# Stepwise edits to a minibinder against a SIMPL domain-containing protein

The target is a SIMPL domain-containing protein from Alteromonadaceae.

Target sequence: MSWKVVLLAAVGLVLNFQTLAAERTLQVAGQGVISAAPDAYTLTMVIEERGAVVSKLNEQANHKLNAVVSFLLSQGITEDAVQSMSVNLSPWYEHTSNGRENKGFVLTRQVRVTSNQLQNYDTVLDGAMKRGINRIDQFEFINTHPDEVYRQALIAAVEDAKARASLIAKQMGVSISGVIAVTETRGYSQPPVGVRMRVQQEAAISLPGQTDTSATVNVTFAIEN

Starting binder sequence: DDDDELDRWARRSLRRLDRIYRRLMERYDDDDDDDDDHDDYIARLPRIFRRIRAFILALLRAR

This is the structural model for those sequences.
Amino acid sequence: MSWKVVLLAAVGLVLNFQTLAAERTLQVAGQGVISAAPDAYTLTMVIEERGAVVSKLNEQANHKLNAVVSFLLSQGITEDAVQSMSVNLSPWYEHTSNGRENKGFVLTRQVRVTSNQLQNYDTVLDGAMKRGINRIDQFEFINTHPDEVYRQALIAAVEDAKARASLIAKQMGVSISGVIAVTETRGYSQPPVGVRMRVQQEAAISLPGQTDTSATVNVTFAIEN
Amino acid sequence: DDDDELDRWARRSLRRLDRIYRRLMERYDDDDDDDDDHDDYIARLPRIFRRIRAFILALLRAR
């Protein structure tokens, strides 16, 4: 046995005393929900043309689109608030006694409008239908200050996480010594479906039903003693 | 006054909403299309109109 082999083994042994220390942690999820009254609506409308000749469908759709857009502008809706989507073209089939038959094409165009005049929605719908709108794909009441509302929800979520962690730490007989990690999960808000079976508690208003904006955070706290 | 004007607008709006809904549904009843887009629209349209109606009714309840 060479003394050089003994020395190499000794050095290797000294260099390998590394251990992973277990961190003492407390992980919680906090949730904040802010209800805000809508101050506008969005509406998506569709022009749909069917036929065999694509160039004719495009002309018909463009004519109707121009009429609808001109009408919306005449109602005080600005050009910035109107978005027309690209043309979508797909095969048109009909069910017949001989099975499915190709009848030509379906050409669609979408028009999305945002209006801060909540009370004009019926005039907008009626006038657009008179000018060629065939379908209504979406109607949503929105708040036009979504970043401010979300910021409030995020603050509430952080406060909720801190309160939960404090409660758990007290019951476990430990102290919170710091924050190791924070993960924010920004969800998309949904309009309240069926809008709370609860009655609005105040005679609050001529205002529309509220929408909820939520934020979630996952926080890992360091704990001690 | 302003409450009376809102009430008249809301009642008129509900009648117009019902008329608009019937016209859109009649177009579907006459529709000879049997694809999946048709089924999706039939499911969505009543929900859209229920939300609008709930908004108008909430305005009336706030009185």
């Amino acid at each position: 046995m060479s003394w050089k082999v003994v020395l190499l083994a000794a050095v290797g042994l000294v260099l390998n005393f590394q251990t992973l220390a277990a961190e003492r942690t407390l992980q919680v999820a906090g949730q904040g929900v802010i209800s805000a009254a809508p101050d506008a609506y969005t509406l998506t409308m569709v022009i749909e043309e069917r036929g065999a000749v694509v160039s004719k469908l495009n002309e018909q759709a463009n004519h109707k689109l121009n009429a609808v857009v001109s009408f919306l502008l005449s109602q005080g809706i600005t050009e910035d608030a109107v978005q027309s989507m690209s043309v979508n073209l797909s095969p048109w089939y009909e069910h017949t006694s001989n099975g499915r038959e190709n009848k030509g094409f379906v050409l669609t165009r979408q028009v999305r409008v945002t209006s801060n005049q909540l009370q004009n929605y019926d005039t907008v719908l009626d006038g657009a239908m008179k000018r060629g709108i065939n379908r209504i794909d979406q109607f949503e009441f929105i708040n036009t200050h979504p970043d401010e509302v979300y910021r409030q929800a995020l603050i509430a979520a952080v406060e909720d996480a801190k309160a939960r962690a404090s409660l758990i730490a007290k019951q476990m007989g430990v102290s919170i010594s710091g924050v190791i990690a924070v993960t924010e999960t920004r969800g998309y808000s949904q309009p309240p479906v069926g809008v709370r079976m609860r009655v609005q508690q105040e005679a609050a208003i001529s205002l529309p039903g509220q929408t909820d904006t939520s934020a979630t955070v996952n926080v890992t706290f360091a704990i001690e003693n | 006054d302003d409450d009376d004007e809102l009430d008249r607008w809301a009642r008129r709006s509900l009648r117009r909403l019902d008329r608009i809904y019937r016209r859109l549904m009649e177009r579907y009843d006459d529709d000879d299309d049997d694809d999946d887009d048709h089924d999706d629209y039939i499911a969505r349209l009543p929900r859209i109109f229920r939300r609008i109606r709930a908004f108008i009714l909430a305005l009336l309840r706030a009185r």

All structures and changes in binding described here come from computation, not from measurement.

## 1. I48T and R51I

Both edits lie in the binder's second helix. Ile48 rests against target Ile136 and Gln138, and Arg51 hydrogen-bonds to the backbone of target Phe139.

Predicted affinity falls, and the starting design is kept. The variant has no reliable modelled position on the target. Threonine offers less nonpolar surface, and an isoleucine side chain cannot hydrogen-bond, so either edit could loosen the hold on this target strand.

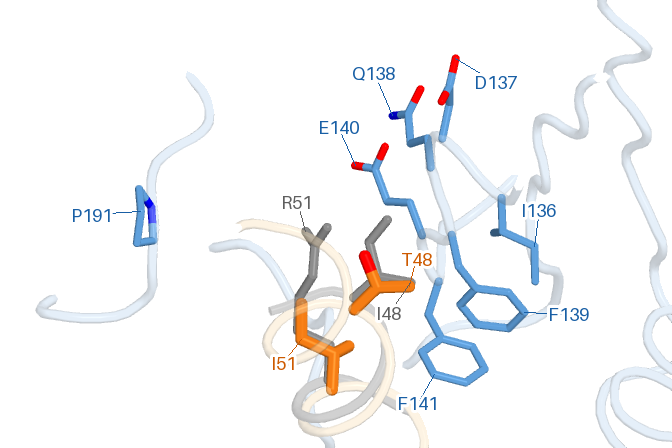
R51I and I48T near target Ile136 to Phe141, with old side chains in gray, new ones in orange and target residues in blue. These views use one predicted model apiece and draw its polar contacts as dashes; a bond that most other predictions lack is treated as absent in the text.

## 2. R16E, F55Y and I56L

Arg16, in the binder's first helix, forms a salt bridge with target Asp122. In the second helix, Phe55 contacts target Leu118 and Phe141, and Ile56 contacts target Tyr121.

The edits lower predicted affinity and are dropped. The complex is too uncertain to show new contacts. Placing glutamate opposite Asp122 probably turns attraction into repulsion, although the other edits may contribute.

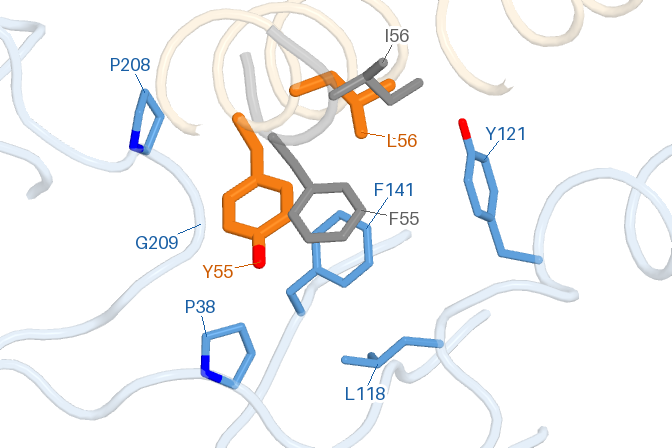
F55Y and I56L with target Leu118, Tyr121, Phe141 and Pro208.

## 3. Y28E and F49G

Binder Tyr28, late in the first helix, grazes target Arg135. Phe49, in the second, lies against target Ile136.

Predicted affinity falls, so neither edit is retained. No dependable binding mode emerges. Glycine removes a large nonpolar side chain and tends to destabilize helices, making F49G a plausible cause, but it is not tested alone.

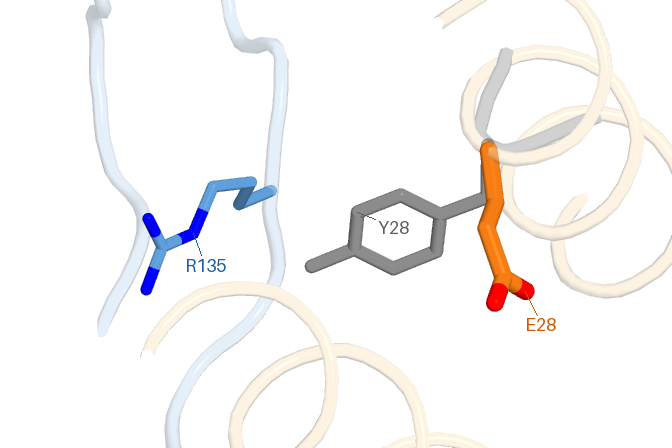
Y28E near target Arg135, with the variant laid onto the earlier design's pose.

## 4. S13R

Ser13, in the binder's first helix, sits against target Tyr121 and hydrogen-bonds to it.

With this edit, predicted affinity falls, and serine stays. The variant cannot be placed with confidence. Arginine may be too large for such a close approach to the ring, even with acidic target Asp122 nearby.

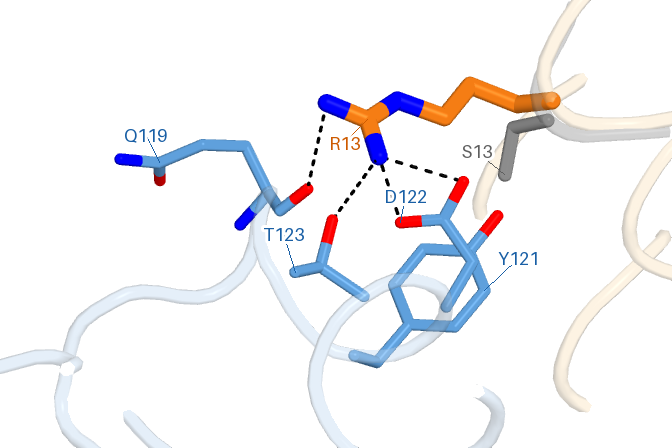
S13R with target Gln119, Tyr121, Asp122 and Thr123.

## 5. L17V and R19P

In the binder's first helix, Leu17 only brushes target Tyr121, while Arg19 forms a salt bridge with target Asp126.

Predicted affinity falls, and the starting design remains the best design so far. The modelled arrangement is again unreliable. Proline removes the charge pair and probably disrupts the helix, and valine suits helices less well than leucine; their effects cannot be separated.

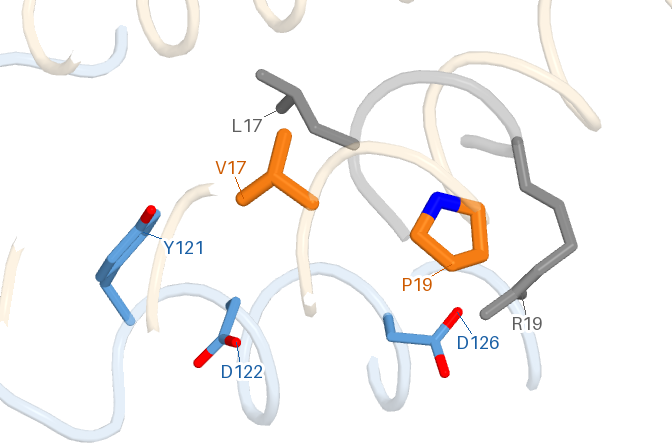
L17V and R19P with target Tyr121, Asp122 and Asp126.

## 6. F55W and R61A

Binder Phe55 packs against target Leu118 and Phe141. Arg61, near the end of the second helix, has no lasting contact with the target.

Predicted affinity rises sharply, and both edits are carried forward. Trp55 keeps the old partners and also reaches target Tyr121 and Pro208, while Ala61 stays off the interface. Elsewhere, binder Leu17 settles against Tyr121, binder Arg27 pairs with target Glu48 while nearing the like-charged Arg50, and binder Ile48 leaves target Ile136. The larger indole ring plausibly fills this hydrophobic patch better, though the step does not isolate it from R61A.

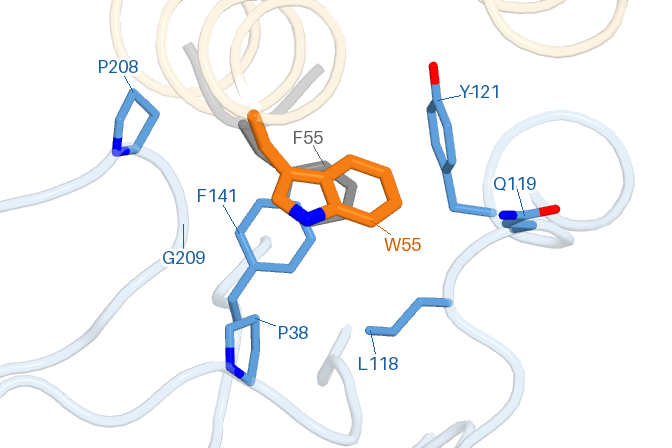
F55W with target Leu118, Tyr121, Phe141 and Pro208.

## 7. I20L and R27Y

Binder Ile20 lies on Leu125, Asp126 and Met129 of a target helix. Binder Arg27 contacts target Asn134 and forms a salt bridge with Glu48, but is also close to positively charged Arg50.

Predicted affinity is essentially unchanged, and the edits are not kept. Leu20 retains the same partners. Tyr27 hydrogen-bonds to Glu48 and still contacts Asn134, while binder Tyr41 loses its packing against target Ile136. Giving up both a favorable and an unfavorable charge interaction may be an even trade.

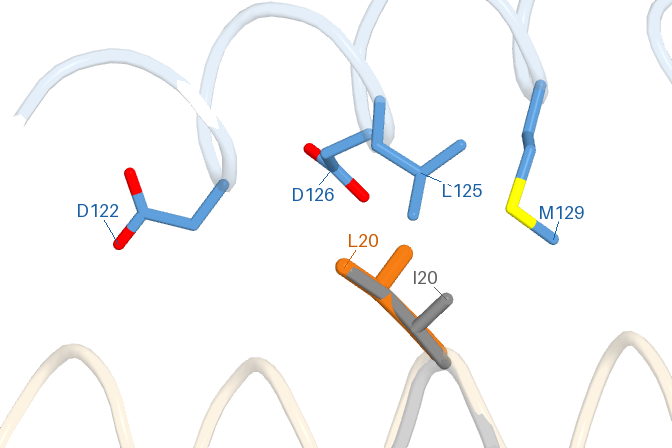
I20L with target Asp122, Leu125, Asp126 and Met129.

## 8. I48V

In the best design so far, binder Ile48 packs against target Gln138 and Phe139.

Predicted affinity falls steeply, and isoleucine is retained. Val48 makes only glancing contact with Phe139, and binder Arg27 moves away from target Glu48 and Arg50. Valine is just one carbon smaller, which suggests that this position needs isoleucine's full reach to meet the strand.

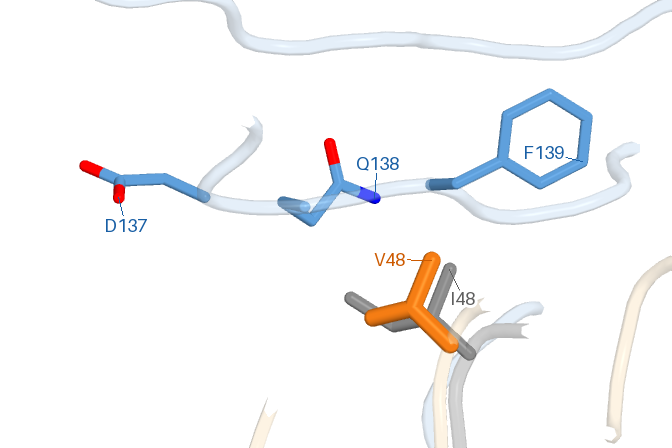
I48V with target Asp137, Gln138 and Phe139.

## 9. D31N

Asp31, at the end of the binder's first helix, forms a salt bridge with target Arg50.

Predicted affinity holds steady, and the edit is set aside. Neutral Asn31 scarcely reaches Arg50, while binder Asp34, in the connecting loop, gains a hydrogen bond to target His95. The salt bridge may be worth little, or the new bond may compensate.

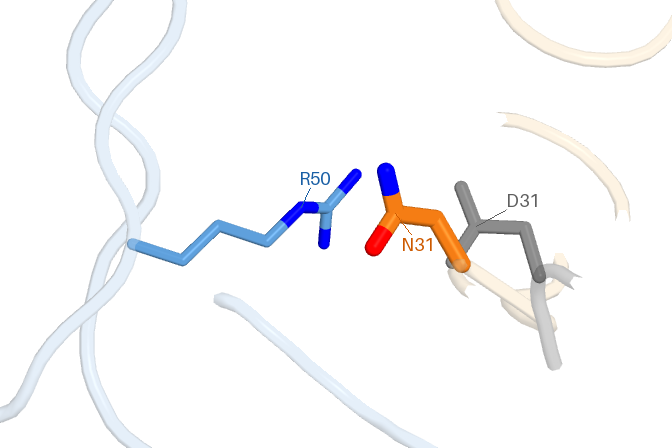
D31N with target Arg50.

## 10. R23E

Arg23, in the binder's first helix, now rests against target Met129.

Reversing its charge raises predicted affinity, and this variant becomes the best design so far. Glu23 still contacts Met129, but neighboring binder residues rearrange. Arg19 regains its salt bridge with target Asp126. Arg27 leaves target Glu48 and Arg50 to pack against Met129 and hydrogen-bond to its backbone, and Tyr41 loses its packing on target Ile136. Glutamate, about a helical turn from both arginines, may relieve repulsion within the binder and help position them.

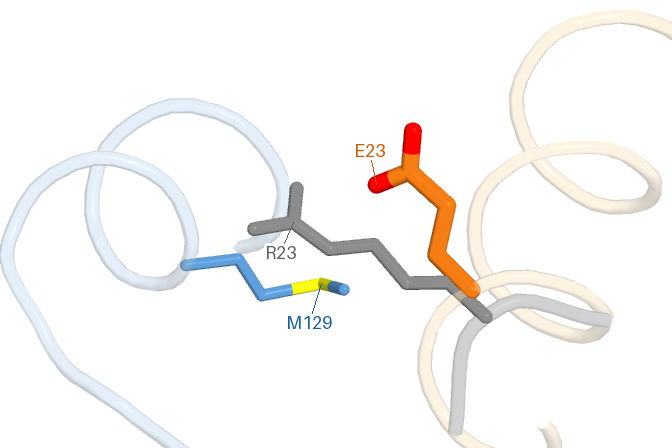
R23E with target Met129.

## 11. E26D

Glu26, in the binder's first helix, makes no persistent contact with the target.

Predicted affinity barely moves, so glutamate stays. Asp26 also remains clear of the target, and shortening a side chain off the interface while preserving its charge probably matters little.

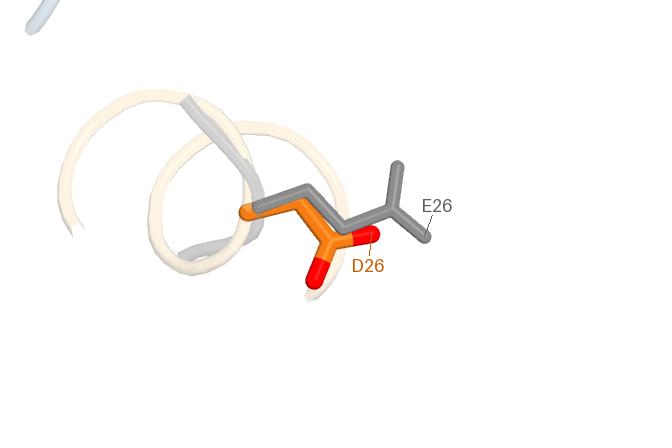
E26D, with no target residue close enough to be drawn.

## 12. L17F and R44D

Binder Leu17 contacts target Tyr121. Arg44, in the binder's second helix, lies against target Asp137, forming a salt bridge with its side chain and a hydrogen bond to its backbone.

A large fall in predicted affinity follows, and both edits are discarded. No trustworthy complex is obtained. Asp44 would likely repel Asp137, and Phe17 might crowd Tyr121; either could be responsible.

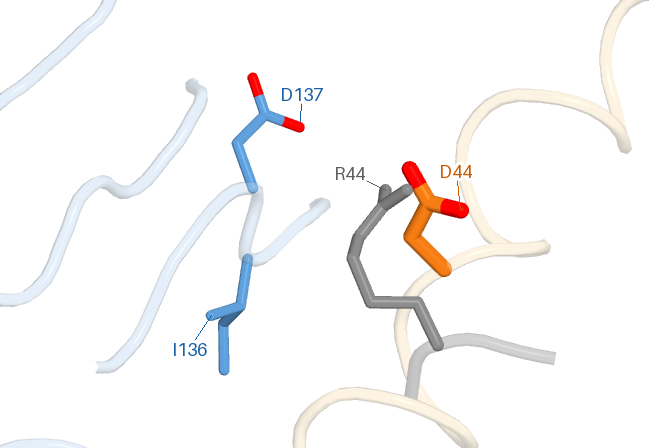
R44D with target Ile136 and Asp137.

## 13. R44Y and I52V

Binder Arg44 is paired with target Asp137, and Ile52, two turns further along, packs against target Tyr121 and Phe139.

Predicted affinity falls markedly, leaving the best design so far in place. Tyr44 finds no stable partner, whereas Val52 keeps its contacts and adds target Phe141. Binder Ile48 loses target Gln138, and binder Arg51 loses its hydrogen bond to the Phe139 backbone. Together with step 12, this suggests that Arg44 anchors the helix along the strand, though neither step changes it alone.

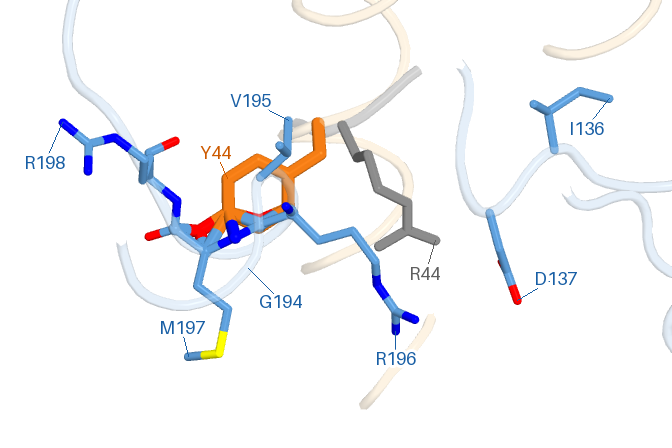
R44Y with target Ile136, Asp137 and Gly194 to Arg198.

## 14. R27Y, D31N and I56V

Binder Arg27 rests on target Met129 and hydrogen-bonds to the backbones of Met129 and Ile133. Binder Asp31 pairs with target Arg50 but lies near the like-charged Glu48, and binder Ile56 contacts target Tyr121.

Predicted affinity rises, and all three edits are carried forward. Tyr27 hydrogen-bonds to target Glu48 and Asn134, Asn31 lies against Arg50 with a backbone hydrogen bond, and Val56 stays on Tyr121. Along the binder's first helix, Arg12 gains a salt bridge with target Asp122 as Ile20 leaves it, Ser13 packs on Tyr121, and Leu24 reaches Asn134.

Neutral polar side chains may suit the mixed charges of Glu48 and Arg50. However, R27Y and D31N brought no predicted gain in steps 7 and 9, so the benefit may depend on their combination, on I56V or on the earlier R23E.

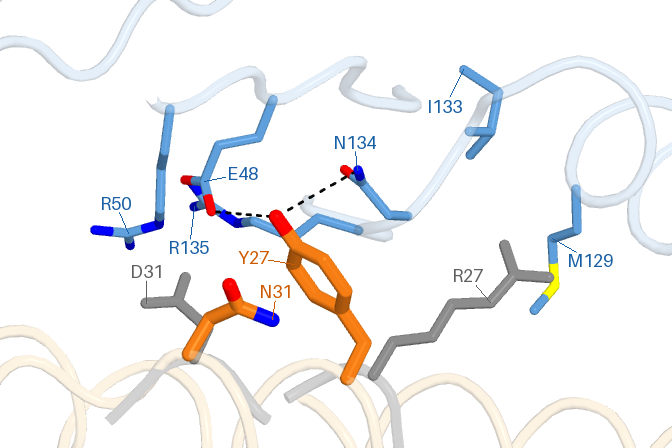
R27Y and D31N with target Glu48, Arg50, Met129 and Asn134.

## 15. R16Y

Binder Arg16 packs against target Asp122, forms a salt bridge with it and hydrogen-bonds to target Thr123.

Predicted affinity falls a long way, and arginine is kept. The variant has no well-defined placement. Like glutamate in step 2, tyrosine lacks a positive charge, suggesting that this acidic stretch of target helix needs a basic partner here.

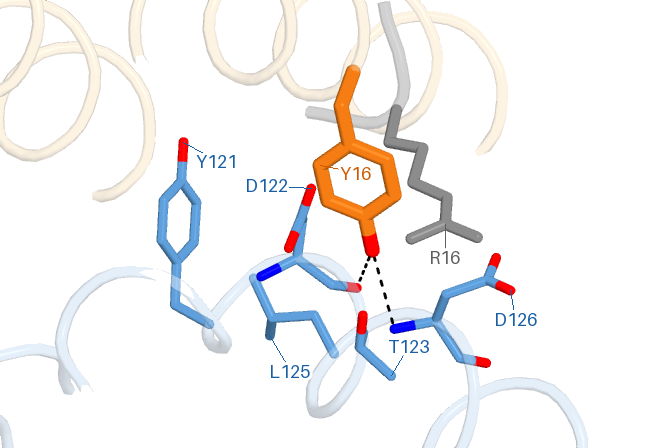
R16Y with target Asp122, Thr123 and Asp126.

## 16. I20L, Y28H and I42L

Binder Ile20 contacts target Leu125, Asp126 and Met129, and binder Tyr28 skims target Arg135. Ile42, in the second helix, has no consistent target contact.

Predicted affinity stays about level, and the edits are not adopted. Leu20 keeps the same partners, His28 hydrogen-bonds to the backbone of target Asn134, and Leu42 remains off the interface. Binder Arg16 and Arg51 gain salt bridges with target Asp126 and Glu140, respectively. Meanwhile, binder Leu24 loses target Arg135, Asn31 its hydrogen bond to Arg50, and Trp55 its contact with Pro208. These gains and losses may cancel.

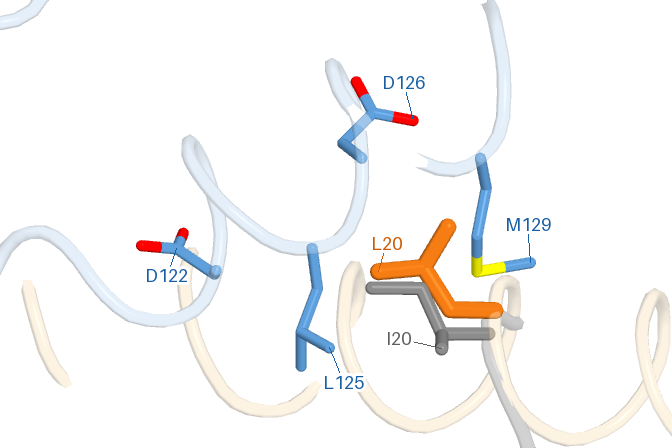
I20L with target Asp122, Leu125, Asp126 and Met129.

## Final design

The best design overall comes from step 14 and carries R23E, R27Y, D31N, F55W, I56V and R61A. Its predicted affinity is far above that of the starting design, and its interface is modelled with confidence.

Final binder sequence: DDDDELDRWARRSLRRLDRIYRELMEYYDDNDDDDDDHDDYIARLPRIFRRIRAWVLALLAAR

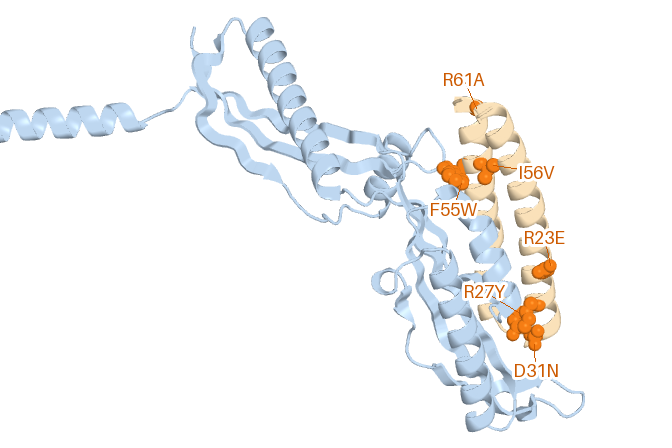
The whole final complex, with the target in pale blue, the binder in pale orange and side chains that differ from the start as orange spheres.

## What the predictions favor

The predictions favor a hydrophobic center with charge pairs on either side. Binder Trp9, Ser13, Ile52, Trp55 and Val56 surround target Tyr121. Position 13 appears to need a small side chain, and position 55 a large aromatic one that spans target Leu118, Phe141 and Pro208. Binder Ile20 and Leu24 cover target Met129, with leucine apparently tolerated at 20.

Along the target helix, binder Arg12, Arg16 and Arg19 meet Asp122 and Asp126, with the clearest evidence for Arg16. Glutamate is nevertheless favored over arginine at 23. Along the target strand, the favored residues are Arg44 for Asp137, isoleucine at 48 for Gln138 and Phe139, and Arg51 for the Phe139 backbone. Neutral Tyr27 and Asn31 suit target Glu48 and Arg50, at least in the final combination.

The clearest edits to avoid are arginine at 13, tyrosine at 16 and valine at 48. Combined edits also argue against replacing Arg44, placing acidic residues opposite the target's aspartates, and putting proline or glycine within the binder's helices.